The starting design is an antibody Fv that sits against the β-strands and adjoining loops of ApaG, a protein associated with Co2+ and Mg2+ efflux. Nothing here has been assayed: all structures and effects on binding are a model's predictions.

The target: MVQQVTNGIKISAKSTYNGILQQNNQLYYSFNYYISIENESQDTVKLTRRFWTIYDSLSNIDFVEGEGVVGQTPILRPKDQYTYRSNCFLSSTFGAMKGFYKMIDIHTQEEFLVAIPTFQLTTTPSLN

The starting design: VH: QVQLVQSGAEVKKPGSSVKVSCKASGGSFSSATIHWVRQAPGQGLEWIGRIVVINDYTNYNQKFKGRATITADKSTSTAYMELSSLRSEDTAVYYCAREKKNSYGAPDYWGQGTLVTVSS VL: QIQLTQSPSSLSASVGDRVTITCSASSSVVFLYWYQQKPGKAPKAWIYYEKPADSGVPSRFSGSGSGTDYTLTISSLQPEDFATYYCQQTTKKTWTFGGGTKVEIK

Modelled complex:
Amino acid sequence: MVQQVTNGIKISAKSTYNGILQQNNQLYYSFNYYISIENESQDTVKLTRRFWTIYDSLSNIDFVEGEGVVGQTPILRPKDQYTYRSNCFLSSTFGAMKGFYKMIDIHTQEEFLVAIPTFQLTTTPSLN
Amino acid sequence: QVQLVQSGAEVKKPGSSVKVSCKASGGSFSSATIHWVRQAPGQGLEWIGRIVVINDYTNYNQKFKGRATITADKSTSTAYMELSSLRSEDTAVYYCAREKKNSYGAPDYWGQGTLVTVSS
Amino acid sequence: QIQLTQSPSSLSASVGDRVTITCSASSSVVFLYWYQQKPGKAPKAWIYYEKPADSGVPSRFSGSGSGTDYTLTISSLQPEDFATYYCQQTTKKTWTFGGGTKVEIK
């Protein structure tokens, strides 16, 4: 599990291998990833967008963005925590993810970014 | 498409004030964040401050606090930057810039610049 | 306040050369961006961290780095790449620009 704090927001990330998936005569390696978002600031913030960079050892770098996370745009008061799970498919047994969330301070309407630390996607058990 | 059109060049005497305008078109002005950046002749870029238009929330570079005032008029979709107690060192091109929606928070839309010359 | 130091302040290189520009921060930063500015023009966003700002940014440009040390690389310099390049960091409330690196074609 990896962690990073940006602008008073702590992001924790980890992944698990979830097996092989076949679609359109192509094999994909499925991974679940788990994100924990903890507001360590004194501000109330809303997560509005996500931005992912996905590294796949047998493919080009992929960029994914969208509104919210898992259909939600969570609001976090000071000390609130929000967790979610999602998945990622690679064409290989090894890759990584990193990215950013865009957040807005509810009171000031100030937009800012929160870094998602790089975490590996691998079919082999991670070393501590 | 977002466009930012600035007021024309000005020549000012030391000790006076200047107010540069930045008229926006395209996109929603009320949801915008407008930045002001200057560039002295032959020099680099210097951030002055910004305004979050919806609630007039401002932040300034410490260097300009007390001299710079950034405002916005939603009815005309125009942002303003006023710099007081002008000195010759304030001679620069002054830019307004707006963050591109759904970007990584960088200013992607820039005005054409306004040359302000401070000379006695 | 975080200070950004660019190196070199200027360089001269031939078409086809690999060019590397560095940006060093006085303390660790996360969001570091690159701008291209041509004479008489406003700056133009060029690289957001490692991602090109838009599809008009040629693939020969790449950004890398973390913590306090960041680089902009041009893998094969072209005549249209002569410009001044600025790094910039952002926090929730403030921006800081580097001093710029002028790239001239030899």
């Amino acid at each position: 599990m990896v962690q990073q704090v940006t602008n008073g927001i702590k992001i924790s990330a980890k992944s698990t291998y979830n097996g092989i998936l076949q679609q359109n005569n192509q094999l994909y390696y499925s991974f679940n990833y788990y994100i924990s978002i903890e507001n360590e600031s004194q501000d109330t913030v809303k997560l509005t967008r996500r931005f992912w960079t996905i590294y796949d050892s047998l493919s080009n770098i992929d960029f994914v963005e969208g509104e919210g996370v898992v259909g939600q745009t969570p609001i976090l008061r000071p000390k609130d925590q929000y967790t979610y799970r999602s998945n990622c498919f690679l064409s290989s047994t090894f890759g990584a993810m990193k990215g950013f969330y865009k957040m807005i301070d509810i009171h000031t309407q100030e937009e800012f970014l929160v870094a998602i630390p790089t975490f590996q996607l691998t079919t082999t058990p991670s070393l501590n | 498409q977002v466009q930012l059109v600035q007021s024309g060049a000005e020549v000012k005497k030391p000790g006076s004030s200047v107010k540069v305008s930045c008229k926006a078109s395209g996109g929603s002005f009320s949801s915008a964040t407008i930045h002001w950046v200057r560039q002295a002749p032959g020099q680099g870029l210097e951030w002055i401050g910004r305004i979050v238009v919806i609630n007039d929330y401002t932040n300034y570079n410490q260097k300009f606090k007390g001299r710079a005032t950034i405002t916005a008029d939603k009815s005309t979709s125009t942002a303003y930057m006023e710099l007081s107690s002008l000195r010759s060192e304030d001679t620069a091109v002054y830019y307004c810039a707006r963050e591109k929606k759904n970007s990584y928070g960088a200013p992607d839309y820039w005005g054409q610049g306004t040359l302000v010359t401070v000379s006695s | 306040q975080i200070q950004l130091t660019q190196s070199p302040s200027s360089l001269s290189a031939s078409v086809g050369d690999r060019v590397t520009i560095t940006c060093s921060a006085s303390s660790s930063v996360v969001f570091l961006y690159w701008y291209q500015q041509k004479p008489g023009k406003a700056p133009k966003a060029w690289i957001y961290y490692e991602k090109p700002a838009d599809s008009g940014v040629p693939s020969r440009f790449s950004g890398s780095g973390s913590g306090t040390d960041y680089t902009l690389t041009i893998s094969s310099l072209q005549p249209e790449d002569f410009a001044t390049y600025y790094c910039q960091q952002t926090t929730k409330k403030t921006w800081t620009f580097g001093g710029g690196t002028k790239v001239e074609i030899k």

Binder residues are marked HC (heavy chain) or LC (light chain), and unmarked residues are the target's. Numbering runs sequentially along each chain.

In CDR-H2, HC Val52, HC Ile54, HC Asn55 and HC Tyr57 follow the stretch from His107 to Gln109, while HC Arg50 forms a salt bridge with Glu110. CDR-H3 reaches Arg49, Phe51, Phe100 and Lys102. LC Phe31 covers a largely hydrophobic patch around Phe100, LC Glu50 pairs with Lys98, and LC Lys92 pairs with Asp43 and Asp105. Each mutant is compared with the parent, meaning the best design so far.

Leucine in place of HC Val52, with glutamine in place of HC Tyr104: a worse binder, by prediction. In the parent, the valine rests on Gln109 and the tyrosine on Phe51 and Phe100. The mutant cannot be placed reliably. Polar glutamine may suit those rings poorly, but either substitution could be responsible.

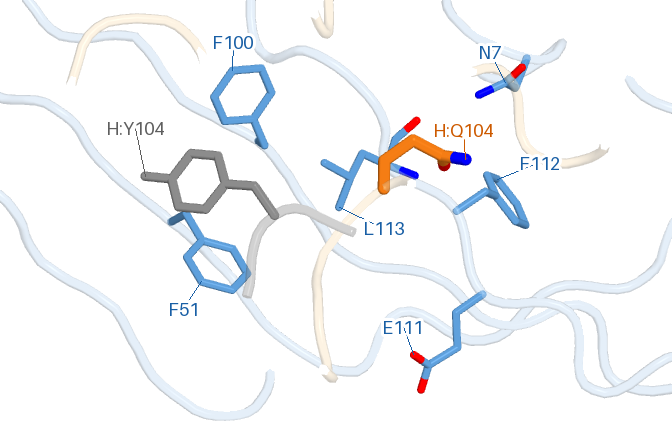
Glutamine (orange) in place of HC Tyr104 (gray), overlaid on the parent's pose, with target residues including Phe51 and Phe100 in blue. In every panel, a dashed line is a polar contact in that particular model; the discussion ignores those that don't recur across predictions.

The binder is altered by lysines in place of HC Val52 and HC Asn102. Its predicted grip stays about as it was. HC Lys52 hydrogen-bonds to the Gln109 backbone, and HC Lys102 lies against Glu65, whereas the asparagine lay against Arg49. The pose shifts, adding hydrogen bonds to Glu110 and Glu65 but breaking the HC Arg50 salt bridge. Gains and losses plausibly cancel, and the parent is retained.

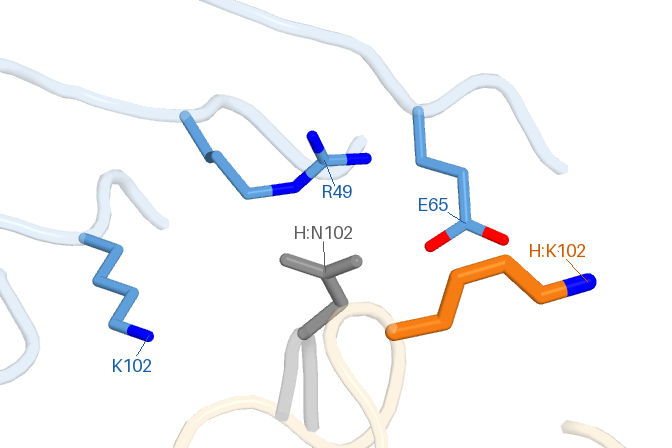
Lysine in place of HC Asn102, with Arg49, Glu65 and Lys102.

What glutamates in place of HC Val52 and HC Asn102 produce is far weaker predicted binding. No dependable pose replaces the old contacts with Gln109 and Arg49. Since lysines are tolerated at the same positions, charge is a likelier cause than length: Glu110 and Glu65 may repel the new carboxylates.

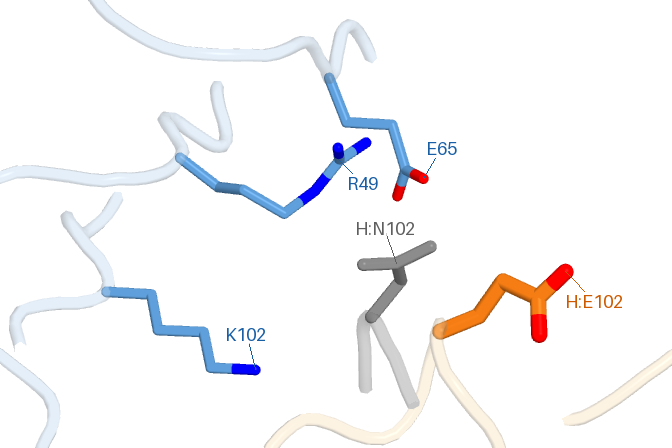
Glutamate in place of HC Asn102, with Arg49, Glu65 and Lys102.

If glycines are put in place of HC Val52 and LC Lys93, binding is expected to drop steeply. The parent's valine leans on Gln109, while its lysine only grazes Glu110. The mutant's placement is uncertain, but glycine removes both side chains and may loosen both loops.

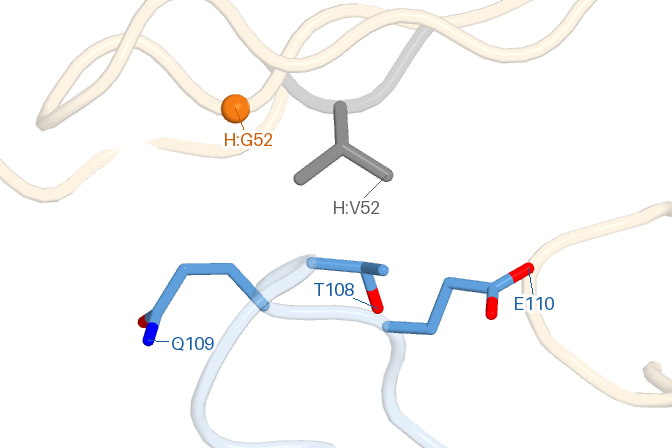
Glycine in place of HC Val52, with Thr108, Gln109 and Glu110.

Against the target, the mutant with glutamine in place of HC Tyr57 and aspartate in place of HC Asn102 is predicted to perform worse than the parent. The original residues rest on Thr108 and Arg49, respectively, and no clear pose emerges for their replacements. Aspartate might seem a natural partner for Arg49, but nearby Glu65 or the loss of the tyrosine ring may outweigh any attraction.

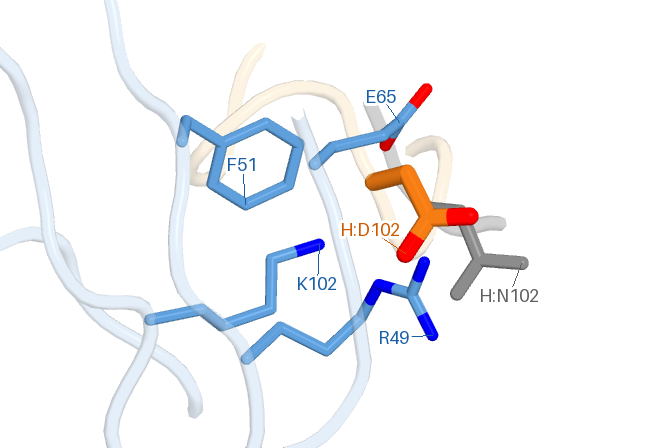
Aspartate in place of HC Asn102, overlaid on the parent's pose, with Arg49, Phe51, Glu65 and Lys102.

Leucine in place of LC Phe31, with aspartate in place of LC Glu50: a far worse binder in the model. In the parent, the phenylalanine covers the Phe100 patch, and the glutamate bonds to Tyr55 and Lys98. Aspartate keeps the charge but may be too short to reach those partners. With paired substitutions and no trustworthy pose, this remains an inference.

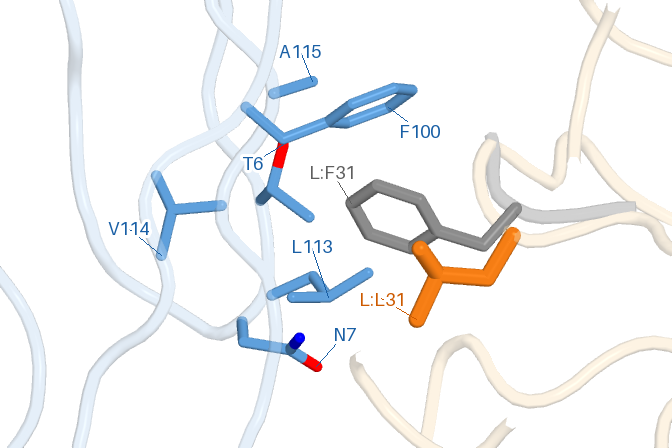
Leucine in place of LC Phe31, overlaid on the parent's pose, with Thr6, Phe100 and Leu113 to Ala115.

The binder is altered by serine in place of HC Val52 alone. Its modelled grip is greatly loosened. The valine's contact with Gln109 gives way to a complex too uncertain to interpret. This mutant isolates the position and suggests that a small polar side chain lacks the hydrocarbon bulk that valine, or perhaps lysine's long stem, supplies.

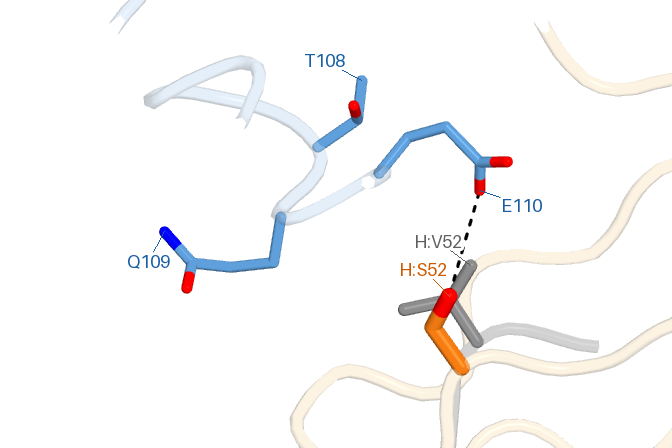
Serine in place of HC Val52, with Thr108, Gln109 and Glu110.

What alanine in place of LC Phe31 produces is tighter predicted binding. The ring touches Thr6, Phe100, Leu113, Val114 and Ala115; alanine keeps only Phe100, and neighbouring LC Val30 now settles on Thr6. The large ring may crowd the loop despite its broad contact. This mutant becomes the parent.

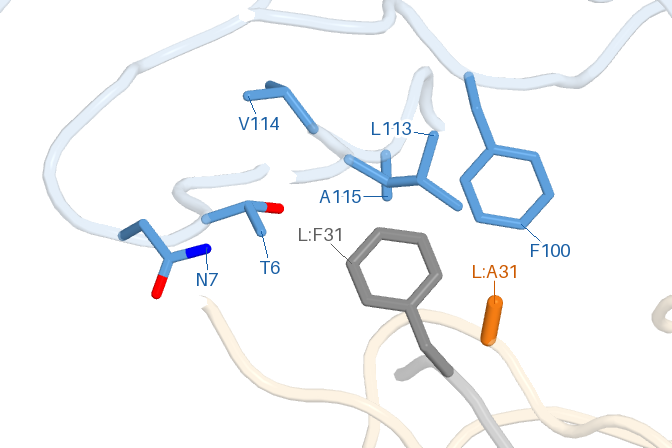
Alanine in place of LC Phe31, with Thr6, Phe100 and Leu113 to Ala115.

If lysine is put in place of HC Gly105 and glycine in place of LC Ala31, predicted binding goes down. HC Gly105 scarcely meets Lys102, whereas the new lysine lies along Glu111 and hydrogen-bonds to its backbone. However, LC Gly31 has no lasting contact with the target, and HC Val52 leaves Gln109. Losing alanine's methyl group on Phe100 may be part of the cost.

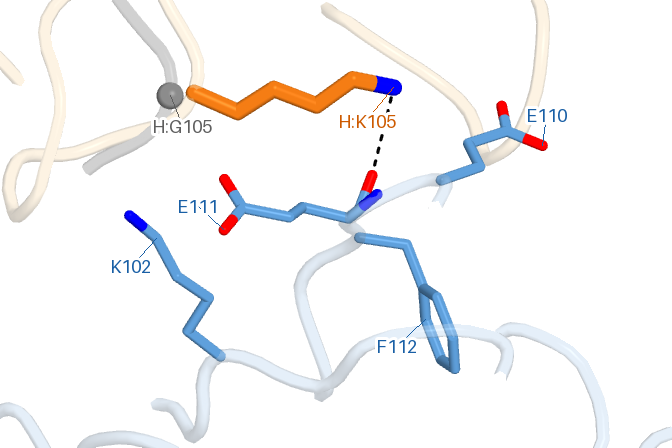
Lysine in place of HC Gly105, with Lys102 and Glu110 to Phe112.

Against the target, the mutant with glutamate in place of HC Arg50 and valine in place of HC Tyr104 is computed to perform better than the parent. Valine keeps the tyrosine's contact with Phe51, while HC Val52 gains Glu110 and LC Tyr49 gains Phe63. Yet the salt bridge to Glu110 becomes a pairing of like charges, so the contacts explain the result only partly. Smaller side chains may let their neighbours sit closer. Both substitutions are carried forward, with neither credited alone.

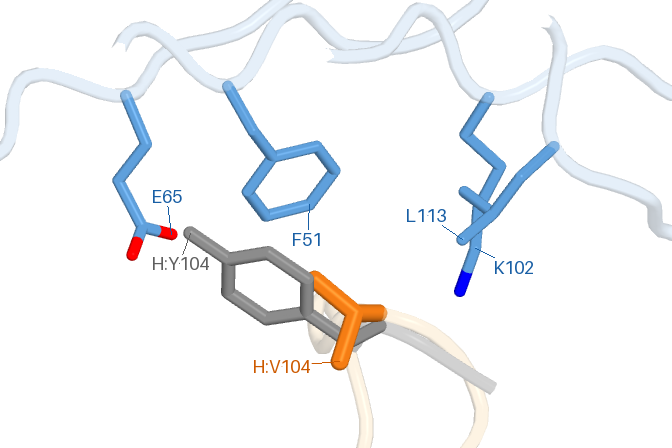
Valine in place of HC Tyr104, with Phe51, Glu65, Lys102 and Leu113.

Tyrosines in place of HC Ser103 and HC Val104: a far worse predicted binder. In the parent, the serine's backbone hydrogen-bonds to Lys102 and the valine touches Phe51. Now HC Tyr103 takes Phe51 and bonds to Glu65, while HC Tyr104 moves over to Glu111, Phe112 and Leu113. The pose shifts, and HC Val52 loses Gln109 and Glu110. Accommodating both rings seems to come at the expense of CDR-H2.

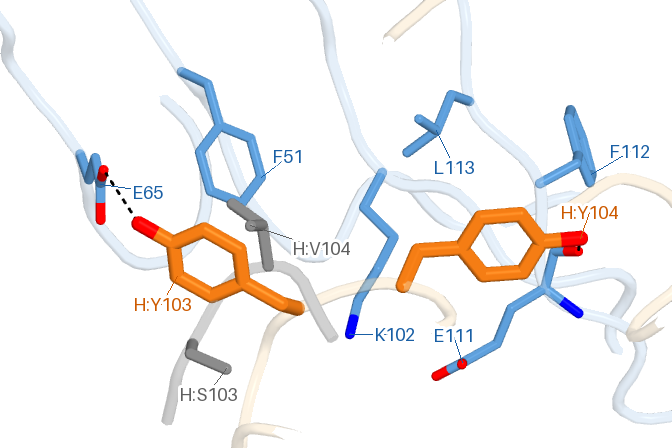
Tyrosines in place of HC Ser103 and HC Val104, with the parent overlaid on the new pose, near Phe51, Glu65 and Glu111 to Leu113.

The binder is altered by isoleucine in place of HC Asn55 and arginine in place of LC Lys92. Its computed grip is much loosened. In this parent, the asparagine hydrogen-bonds to the Thr108 backbone and the lysine just brushes Asn7. Isoleucine's side chain cannot make that bond, a plausible cause, although the mutant has no reliable pose and arginine may contribute.

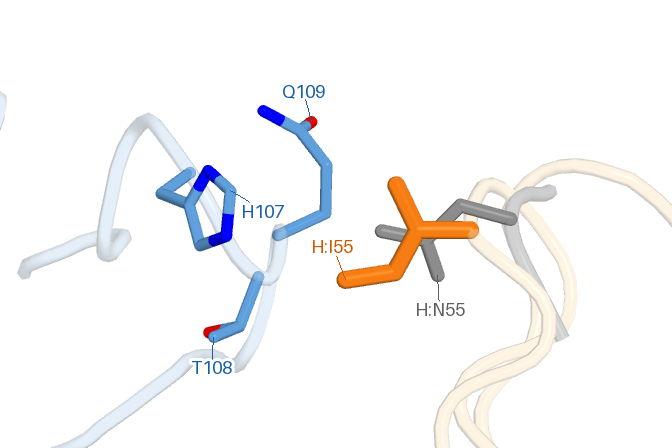
Isoleucine in place of HC Asn55, overlaid on the parent's pose, with His107, Thr108 and Gln109.

What aspartate in place of HC Glu99 and leucine in place of HC Pro107 produce is tighter modelled binding. The acid stays near Glu111, and neither proline nor leucine makes steady contact with the target. Elsewhere, HC Asn55 gains Gln109, and LC Lys93 trades its packing against Glu110 for a hydrogen bond from its own backbone. The shorter acid may ease repulsion, or CDR-H3 may settle differently; the contacts do not decide. This mutant becomes the parent.

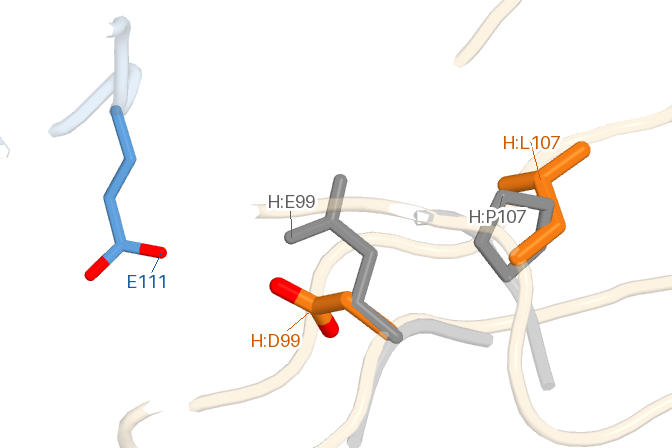
Aspartate in place of HC Glu99 and leucine in place of HC Pro107, with Glu111.

If glutamate is put in place of HC Tyr57 and leucine in place of LC Tyr49, binding is expected to fall sharply. In the parent, HC Tyr57 lies on Thr108 and Glu110, and LC Tyr49 on Phe63 and Phe100. The mutant cannot be positioned with confidence. Its glutamate may be repelled by Glu110, and leucine may span the phenylalanines less well than a ring does.

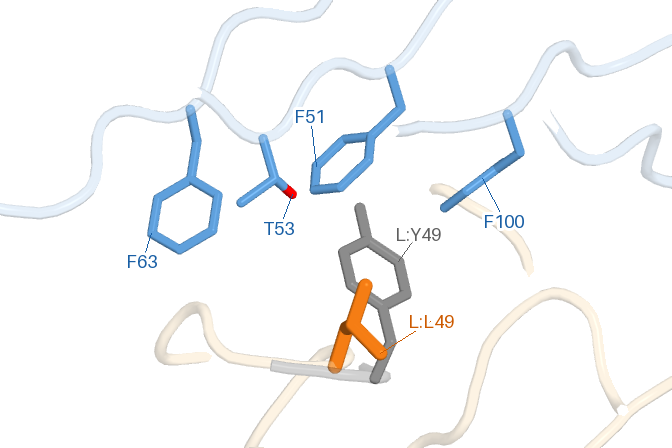
Leucine in place of LC Tyr49, with Phe51, Thr53, Phe63 and Phe100.

Against the target, the mutant with valine in place of LC Glu50 is predicted to perform far worse than the parent. The glutamate hydrogen-bonds to Tyr55, rests on Phe63 and forms a salt bridge with Lys98. Valine yields no convincing pose, probably because it can supply neither polar interaction.

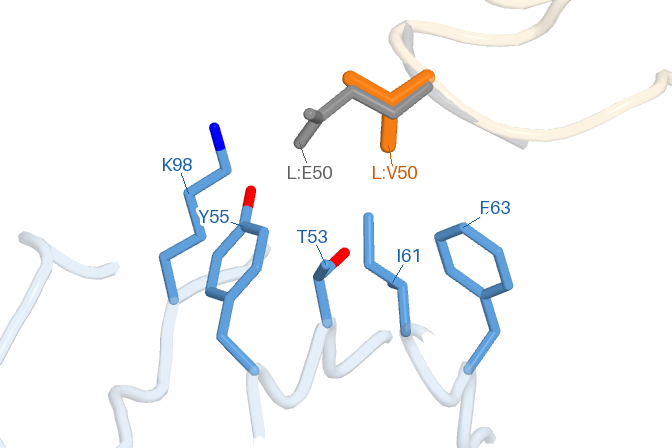
Valine in place of LC Glu50, overlaid on the parent's pose, with Tyr55, Phe63 and Lys98.

The best design overall carries LC Ala31, HC Glu50, HC Asp99, HC Val104 and HC Leu107. It has a confidently modelled interface and is predicted to bind far better than the starting design.

Its sequence: VH: QVQLVQSGAEVKKPGSSVKVSCKASGGSFSSATIHWVRQAPGQGLEWIGEIVVINDYTNYNQKFKGRATITADKSTSTAYMELSSLRSEDTAVYYCARDKKNSVGALDYWGQGTLVTVSS VL: QIQLTQSPSSLSASVGDRVTITCSASSSVVALYWYQQKPGKAPKAWIYYEKPADSGVPSRFSGSGSGTDYTLTISSLQPEDFATYYCQQTTKKTWTFGGGTKVEIK

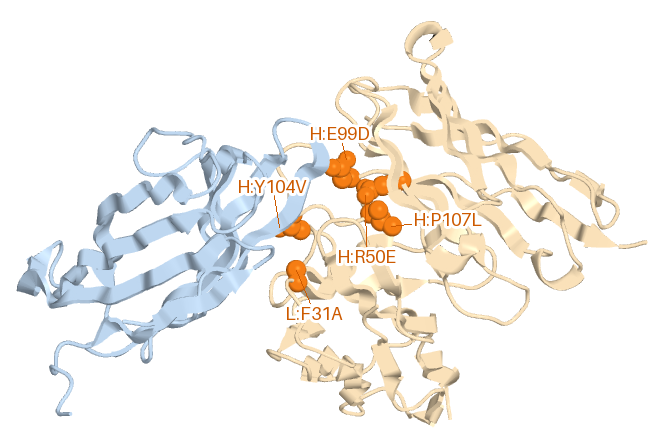
The whole final complex, with the target pale blue, the binder pale orange and side chains that differ from the start as orange spheres.

For this target, the predictions most clearly favor valine at HC 52 against Gln109 and Glu110, glutamate at LC 50 reaching Tyr55 and Lys98, and a small alanine at LC 31 over Phe100. Single substitutions support each choice.

Paired substitutions suggest, less firmly, keeping asparagine at HC 55 for the target's backbone, tyrosine at HC 57 against Thr108, and tyrosine at LC 49 against Phe63 and Phe100. They also favor a compact valine at HC 104 together with HC Glu50, and HC Asp99 together with HC Leu107, even though both acids sit near target glutamates. In the best design, LC Lys51 and LC Lys92 add salt bridges whose separate worth is untested.

The predictions disfavor serine at HC 52 and valine at LC 50. From paired changes, they also caution against acids at HC 52, HC 57 or HC 102, glycine at HC 52 or LC 31, a shortened acid at LC 50, and adjacent large rings at HC 103 and HC 104.